Mutations in a minibinder against an Acinetobacter MBL-fold protein

The target is a HARLDQ motif MBL-fold protein from Acinetobacter.

Target sequence: MHLIKSIALSLMAMSFQLAHATPLNAQQALTEAPPLSLFESWNTPIEPFKIFNHIYYVGTENLSSVLFDTGDGLVLIDSGIAQSAPQIKANIEKLGFKITDVKYLLNSHARLDQAGGFAQLKQWSGAKLIASAANAEMLANGATSDFALGNQLLFPVVKANIIIKDGEQLKLGRQTFTAHATPGHLPGATSWTTDVKYHFKNYKVIYADSLFTGGYYLLNNKNYPDIVSDMQQTFKTLEAIHADIFLANKADRFNMKQKLEKLQAGDKRAFIDPTGLQSYVEKGKADFEKQLQDQQQLAQLKSLQ

Starting binder sequence: MEETEEEKEARRERARSLARRLVAIKERGGSASEFNELMAEFREVYGDSKLDEEDRKLLDRIIAMVML

A model of the two together, with the target as the first chain:
């Protein structure tokens, strides 16, 4: 009998064959928990669509899952929540692919809203999961020692097959994917770039990970002592990237709904957005700097008590 | 000191209302100040030990989810 953390008993994933059902209560919590009604967009289905060239959106309304057809197999970035794995598979199939055509699964960071479907999708596809060392550790343990969340939000465990470092590349077919360490939201957080060619022009695609630190303790955090320096390095890393197509781990971060409306109205270039990453980083940096300043002021006031 | 069931349900609804506001700020790309001020309010009201264990577990999970 697994010990139930304070919220784990309330949800169950749609699939009972997840990685040894560990932890079973976390999957039940995802389907039944009171917060799920607050995050309905995480599991709300949308029709899959072509973003640009051989890049497809196969995720839910707000949790990104992006499929690349390399010509020699498929690469999928992120997996939503555990209960969304069947609709991600169905989306891939609606586009005319087989789930077994997926050769690699790429991870941005190891939390239930990005990594929840990896165990099931890996089982169905036979794909190899690629993650940073820190993400791979959390994936294998079901995020039981998350620096900010502790054991509150577990997801089905899954083993990464390949550990990737900052700047390292995955090559498959016509595509080369570069991993960029962008720590801060989690220590292992990873953003991915790849180039696509269309009509003799090269378009840089980024899949940016989260810059969100809301609710985090930034100062004197024994569980993540380097969080401030990591966030500052992440802003430098992302500021150095020029991307023509800006994607992110959540759909609202790149205005997917507005861009999809333009695409459906006939604008095949709706997802070309050469300033989107810059705007994302500018906002993330400003928000972080304000949060840090506020916490520094609070710490100073407490020292006078 | 003992709460009625009506008082307990009112506290739960206040917690849900605060959580809905936190989610809305996040999804519309609202300010970090607005989010963190509301999060501090949430933690002050519901983060101490005066809550029964069931309510504390629920609120701890809500807090974790809004930080995702």
């Amino acid at each position: 009998m697994h010990l139930i953390k304070s919220i784990a008993l309330s949800l169950m994933a749609m699939s009972f064959q997840l990685a040894h059902a560990t932890p079973l209560n976390a999957q039940q919590a995802l389907t039944e928990a009171p917060p799920l009604s607050l995050f309905e967009s995480w599991n709300t289905p949308i029709e899959p669509f072509k973003i640009f060239n051989h890049i497809y959106y196969v995720g839910t309304e707000n949790l990104s899952s992006v499929l690349f057809d390399t010509g020699d197999g498929l690469v999928l970035i992120d997996s939503g929540i555990a209960q969304s794995a069947p609709q991600i598979k169905a989306n891939i199939e609606k586009l005319g692919f087989k789930i077994t055509d997926v050769k690699y699964l790429l991870n941005s960071h190891a939390r239930l809203d990005q990594a929840g479907g990896f165990a099931q999708l890996k089982q169905w596809s036979g794909a190899k999961l690629i993650a940073s060392a820190a993400n791979a550790e959390m994936l294998a343990n079901g995020a039981t020692s998350d620096f900010a969340l502790g054991n509150q939000l577990l997801f089905p465990v899954v083993k990464a097959n390949i550990i990737i470092k900052d700047g390292e590349q995955l090559k498959l077919g016509r595509q080369t994917f570069t991993a960029h360490a962008t720590p801060g939201h989690l220590p292992g957080a990873t953003s991915w770039t790849t180039d696509v060619k269309y009509h003799f022009k090269n378009y840089k695609v980024i899949y940016a990970d989260s810059l969100f630190t809301g609710g985090y303790y930034l100062l004197n955090n024994k569980n993540y002592p380097d969080i401030v320096s990591d966030m500052q390095q992440t802003f430098k890393t992302l500021e150095a990237i020029h991307a023509d197509i800006f994607l992110a781990n959540k759909a609202d971060r790149f205005n997917m709904k507005q861009k999809l409306e333009k695409l459906q109205a006939g604008d095949k270039r709706a997802f070309i957005d050469p300033t989107g990453l810059q705007s994302y980083v500018e906002k993330g940096k400003a928000d972080f700097e304000k949060q840090l300043q506020d916490q520094q002021q609070l710490a100073q006031l407490k020292s006078l008590q | 000191m003992e709460e009625t069931e009506e008082e307990k349900e009112a506290r739960r609804e206040r917690a849900r209302s605060l959580a809905r506001r936190l989610v809305a700020i996040k999804e519309r790309g609202g300010s970090a100040s607005e989010f963190n001020e509301l999060m501090a309010e949430f933690r002050e009201v519901y983060g101490d030990s005066k809550l029964d264990e069931e309510d504390r577990k629920l609120l701890d999970r809500i807090i974790a989810m809004v930080m995702l």

All structures and binding outcomes described here come from computation, and none has been measured.

Step 1 combines A19→M in binder helix 1 with G29→P in the following loop. The variant is predicted to bind more weakly than the parent sequence, which is retained. A19 rests against target L38, whereas methionine finds no stable partner. Binder G29 and G30 lose their backbone hydrogen bonds to target K283, possibly because proline restricts the loop.

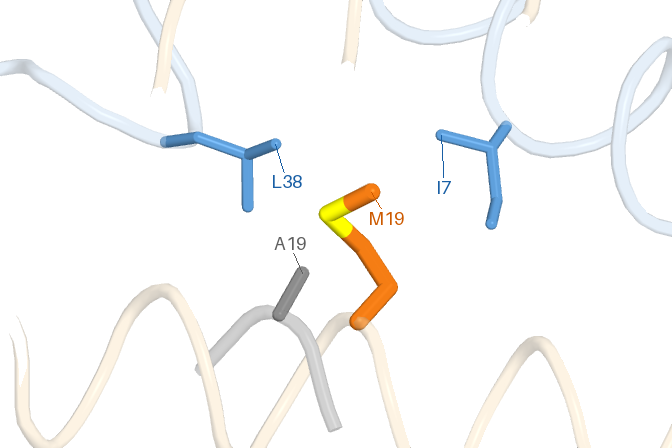
A19→M near target I7 and L38, with the old side chain in gray, the new one in orange and target residues in blue. Dashes in these pictures mark polar contacts in a single prediction; some don't hold up in repeat predictions, and the text doesn't count them.

Step 2 introduces S31→Y in that loop, N36→L in helix 2 and I62→W in helix 3. Together they greatly weaken predicted binding and are discarded. Y31 and W62 gain contact with target D287 and L38, respectively, but the binder shifts. Leucine cannot reproduce the side-chain hydrogen bond from N36 to the target G215 backbone, and binder R43 also loses its bond there.

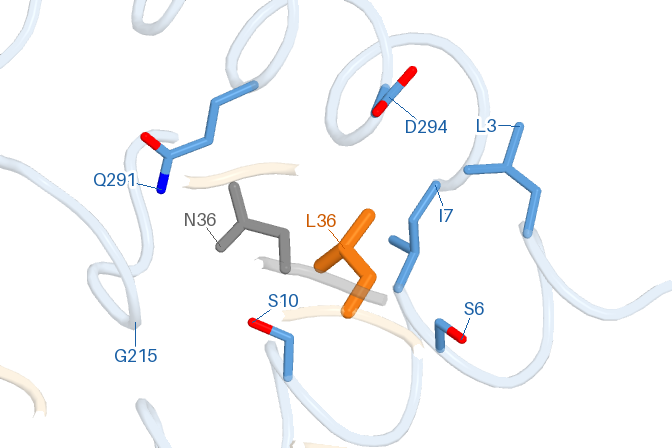
N36→L, with target residues including S6, G215 and Q291.

After step 3, with K26→Q, F35→W and D60→E, one in each helix, the binder is expected to bind far more loosely, so the parent sequence stays. Position 26 trades target F212 and R253 for F39. W35 keeps target F212 but loses G214, suggesting that the larger ring fits poorly, while E60 remains marginal. Binder N36 and R43 both release target G215.

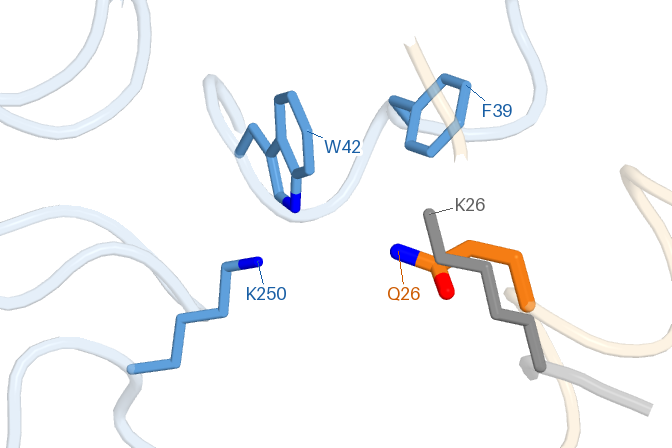
K26→Q near target F39, W42 and K250, with the old binder overlaid on the new pose.

Step 4 pairs the loop mutation G30→H with L68→S at the C-terminus. This variant is predicted to bind much more weakly than the parent sequence and is dropped. L68 nestles among target W42, R111, L112, D113 and L153, with backbone hydrogen bonds to H185 and K250. Small, polar serine loses all of these interactions. The binder docks differently, with H30 against target A148 and G215.

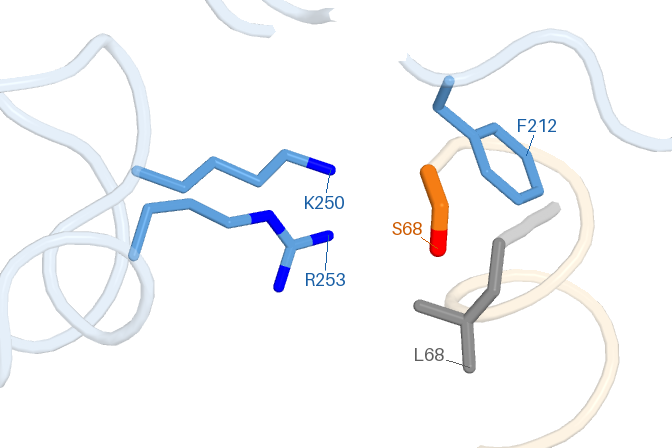
L68→S near target F212, K250 and R253, with the old binder overlaid on the new pose.

In step 5, F35→H in helix 2, R61→Q in helix 3 and the terminal L68→M sharply weaken modelled binding and are not kept. H35 still meets target F212 and G214, though with a more polar ring, and Q61 keeps target L153 while adding P35. M68 occupies the leucine's pocket but lacks the bond to target H185. The binder shifts, yet these modest contact changes do not readily explain so large a loss.

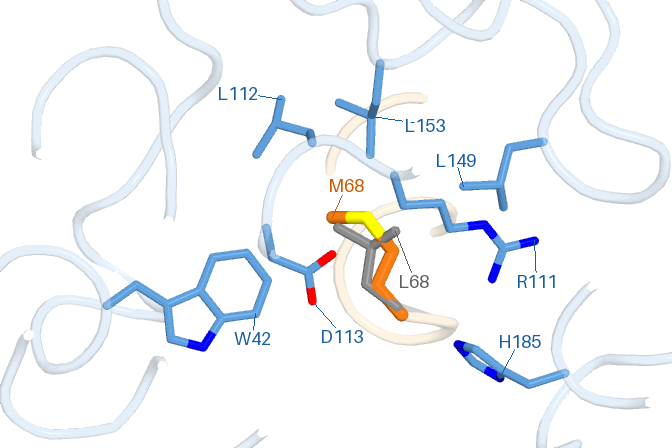
L68→M among target W42, R111, L112, D113, L149, L153 and H185.

After step 6, E27→K in helix 1 and R43→Y in helix 2, the binder is expected to bind more loosely, and the parent sequence stands. Lysine gives up the hydrogen bond from E27 to target S41. R43 donates a hydrogen bond to the target G215 backbone and lies against Y217, whereas the more rigid tyrosine makes no lasting contact.

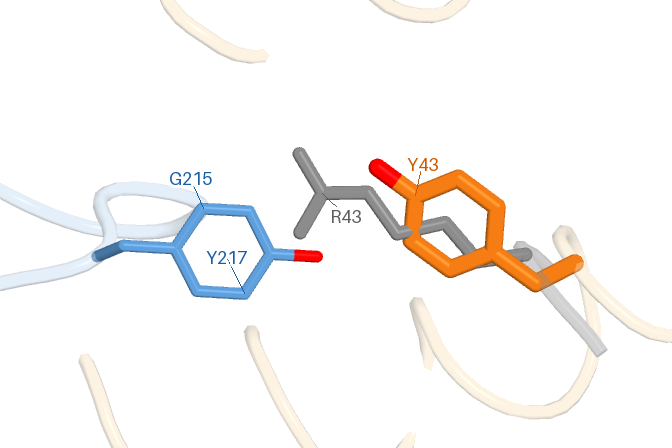
R43→Y beside target G215 and Y217.

Step 7 combines K26→Q, S33→F and M65→Y, in helices 1, 2 and 3. Predicted binding is far weaker than for the parent sequence, and the variant is set aside. Q26 loses the bond to target R253, and F33 leans on target K290. M65 contacts target F39 and L153, while tyrosine also reaches P34, P35, W42 and L112. The binder shifts, so the extra contact may reflect crowding.

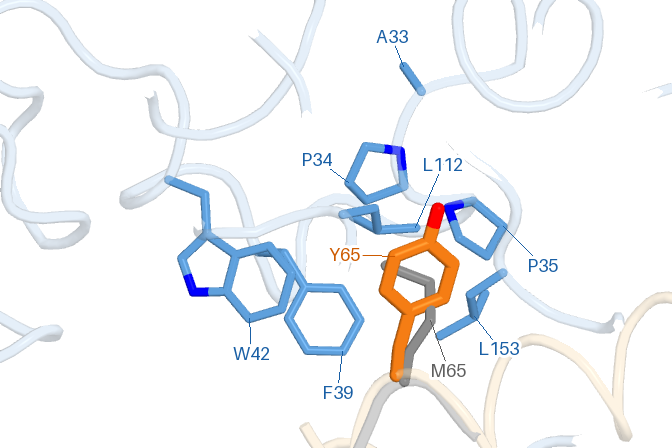
M65→Y among target residues including P35, F39, W42 and L153.

In step 8, the helix 3 mutations A64→Q and M65→E strongly weaken predicted binding and are rejected. Q64 keeps target L149 and L153 but exchanges Q152 for G150, and E65 loses target F39. Placing polar and charged groups against this largely hydrophobic surface is probably costly, although the two effects cannot be separated.

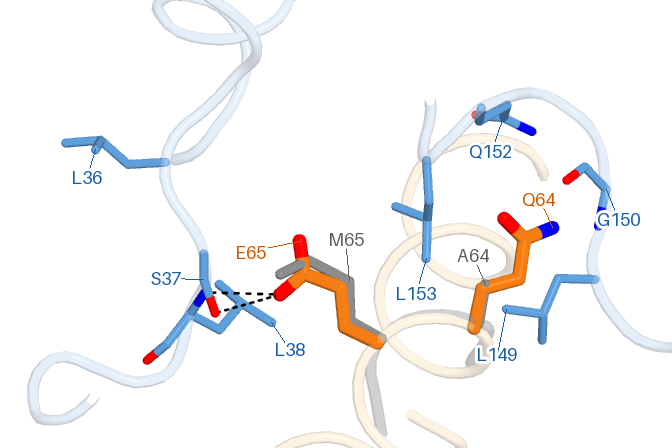
A64→Q and M65→E near target residues including L149, G150, Q152 and L153.

After step 9, R43→V in helix 2 and K57→Q in helix 3, the binder is expected to bind more loosely, so neither is adopted. Q57 only grazes target Q152. Valine, like tyrosine before it, loses target G215 and Y217, which suggests that arginine's reach and hydrogen bonding matter here.

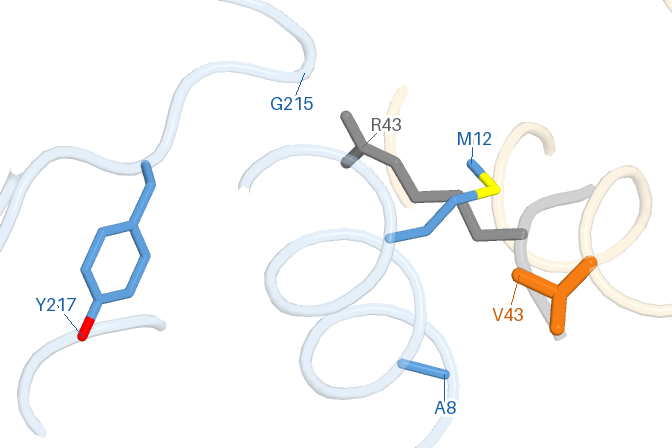
R43→V, with target A8, M12, G215 and Y217.

Step 10 introduces R61→Y and V66→L in helix 3, together with L68→R. The variant is predicted to bind far more weakly than the parent sequence and is discarded. Y61 loses target L153, and position 66 stays peripheral. R68 leaves the leucine's pocket and only brushes target H185, K250 and R253, where nearby positive charge may disfavor it.

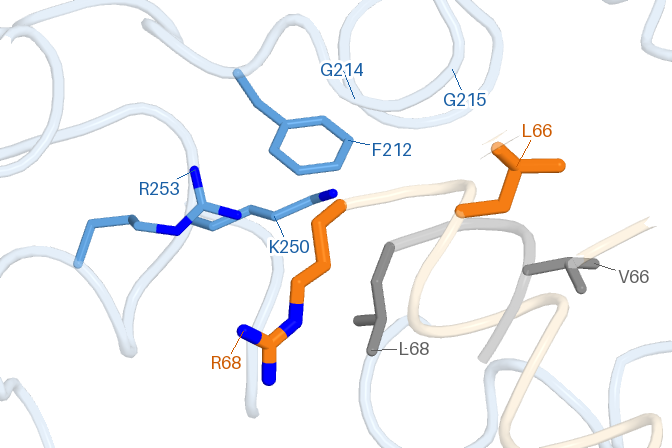
L68→R and V66→L near target F212, G214, G215, K250 and R253, with the old binder overlaid on the new pose.

In step 11, R21→Q in helix 1 and A32→N in helix 2 strengthen predicted binding, and the variant becomes the parent sequence. Position 21 has no stable target contact before or after. N32 still rests on target D287 and replaces alanine's backbone bond to that residue with hydrogen bonds to T213 and Q291. Its amide plausibly suits this polar site, though it is not tested alone.

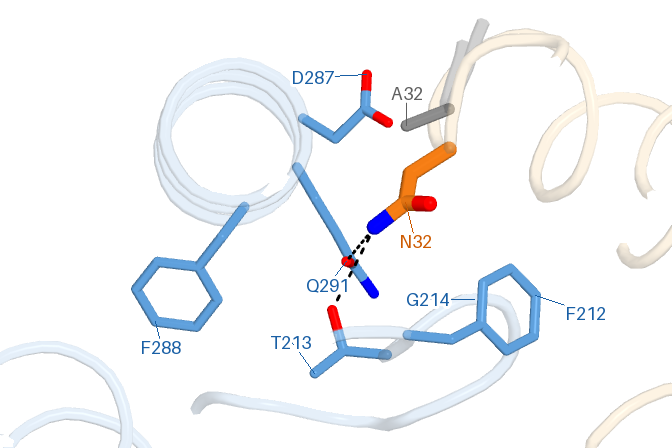
A32→N among target residues including T213, D287 and Q291.

After step 12, S17→E in helix 1 and M65→L in helix 3, the binder is expected to bind about as before, and the parent sequence is unchanged. Position 17 remains out of contact. L65 keeps target F39 and L153 and exchanges W42, which M65 touches in this parent sequence, for P35. A similarly sized hydrophobic side chain thus appears tolerated.

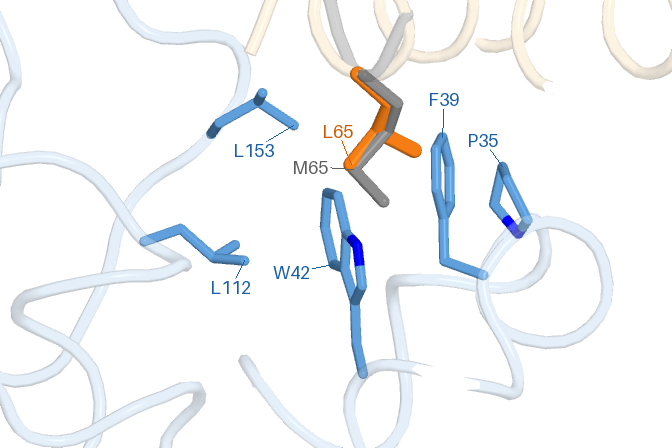
M65→L among target P35, F39, W42, L112 and L153.

Step 13 combines R16→Y and R20→A in helix 1 with N36→D in helix 2. The variant is predicted to bind more tightly and replaces the parent sequence. Where R16 has no stable contact, tyrosine lies against target L11 and M12 and hydrogen-bonds to S15. The small A20 meets target I7 and A8, perhaps letting this hydrophobic N-terminal helix approach. D36 keeps the bond to the target G215 backbone and adds bonds to Q291 and Q295. These gains apparently outweigh the loss of the binder loop's bonds to target K283.

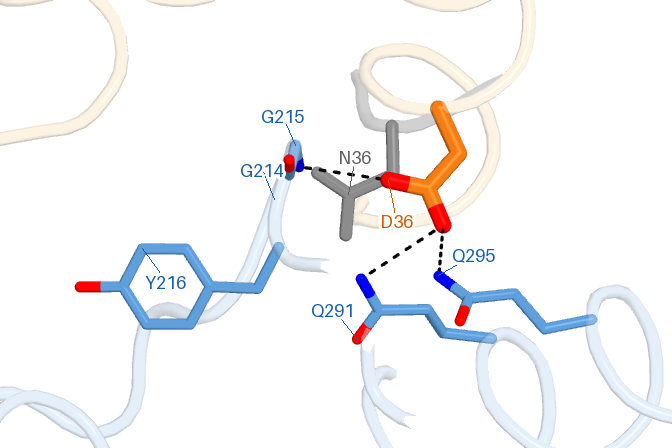
N36→D near target G214, G215, Y216, Q291 and Q295, with the old binder overlaid on the new pose.

In step 14, A20→L and E27→Y in helix 1 and D36→R in helix 2 greatly weaken predicted binding and are not retained. The bulkier L20 loses target I7 and A8, Y27 loses target F39, and binder Y16 parts from target M12 and S15. R36 lies against target K290 and Q291 without any of the aspartate's hydrogen bonds, suggesting that a long cation suits this site poorly.

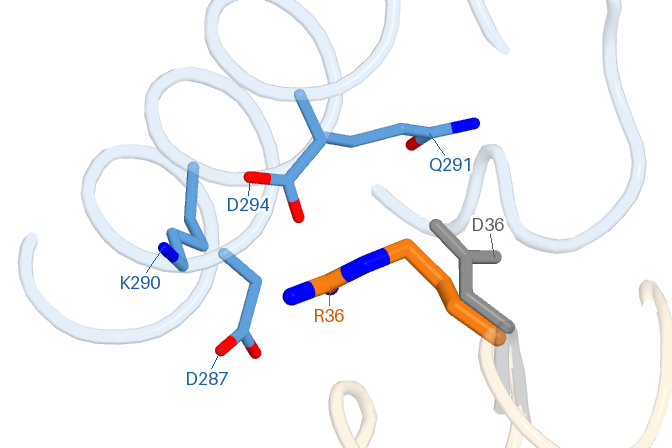
D36→R near target D287, K290, Q291 and D294, with the old binder overlaid on the new pose.

The best design overall comes from step 13 and carries R16→Y, R20→A, R21→Q, A32→N and N36→D. It is predicted to bind more tightly than the starting binder, with a confidently modelled interface.

Final binder sequence: MEETEEEKEARRERAYSLAAQLVAIKERGGSNSEFDELMAEFREVYGDSKLDEEDRKLLDRIIAMVML

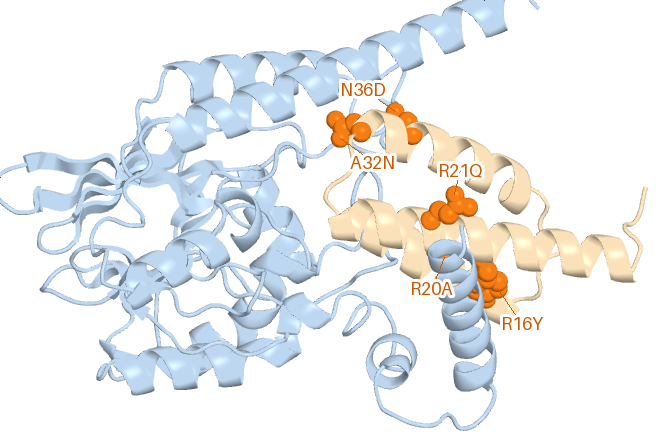
The final complex, with the target in pale blue, the binder in pale orange and side chains that differ from the start as orange spheres.

Although every mutation is tested alongside others, the predictions favor a consistent arrangement. On helix 3 and the C-terminus, they favor leucine at binder position 68 in the pocket around target W42 and L112, alanine at 64 against target L149 and L153, and methionine or leucine at 65 against target F39. On helix 2, they favor phenylalanine at 35 against target F212, short polar side chains at 32 and 36 to hydrogen-bond around target T213, G215, Q291 and Q295, and arginine at 43 to reach target G215 and Y217. On helix 1, they favor tyrosine at 16 and alanine at 20 against the target's N-terminal helix, with lysine retained at 26. They disfavor replacing binder L68 or R43, putting leucine or arginine at 36, placing polar groups at 64 and 65, and adding bulk at 20, 35 or 65.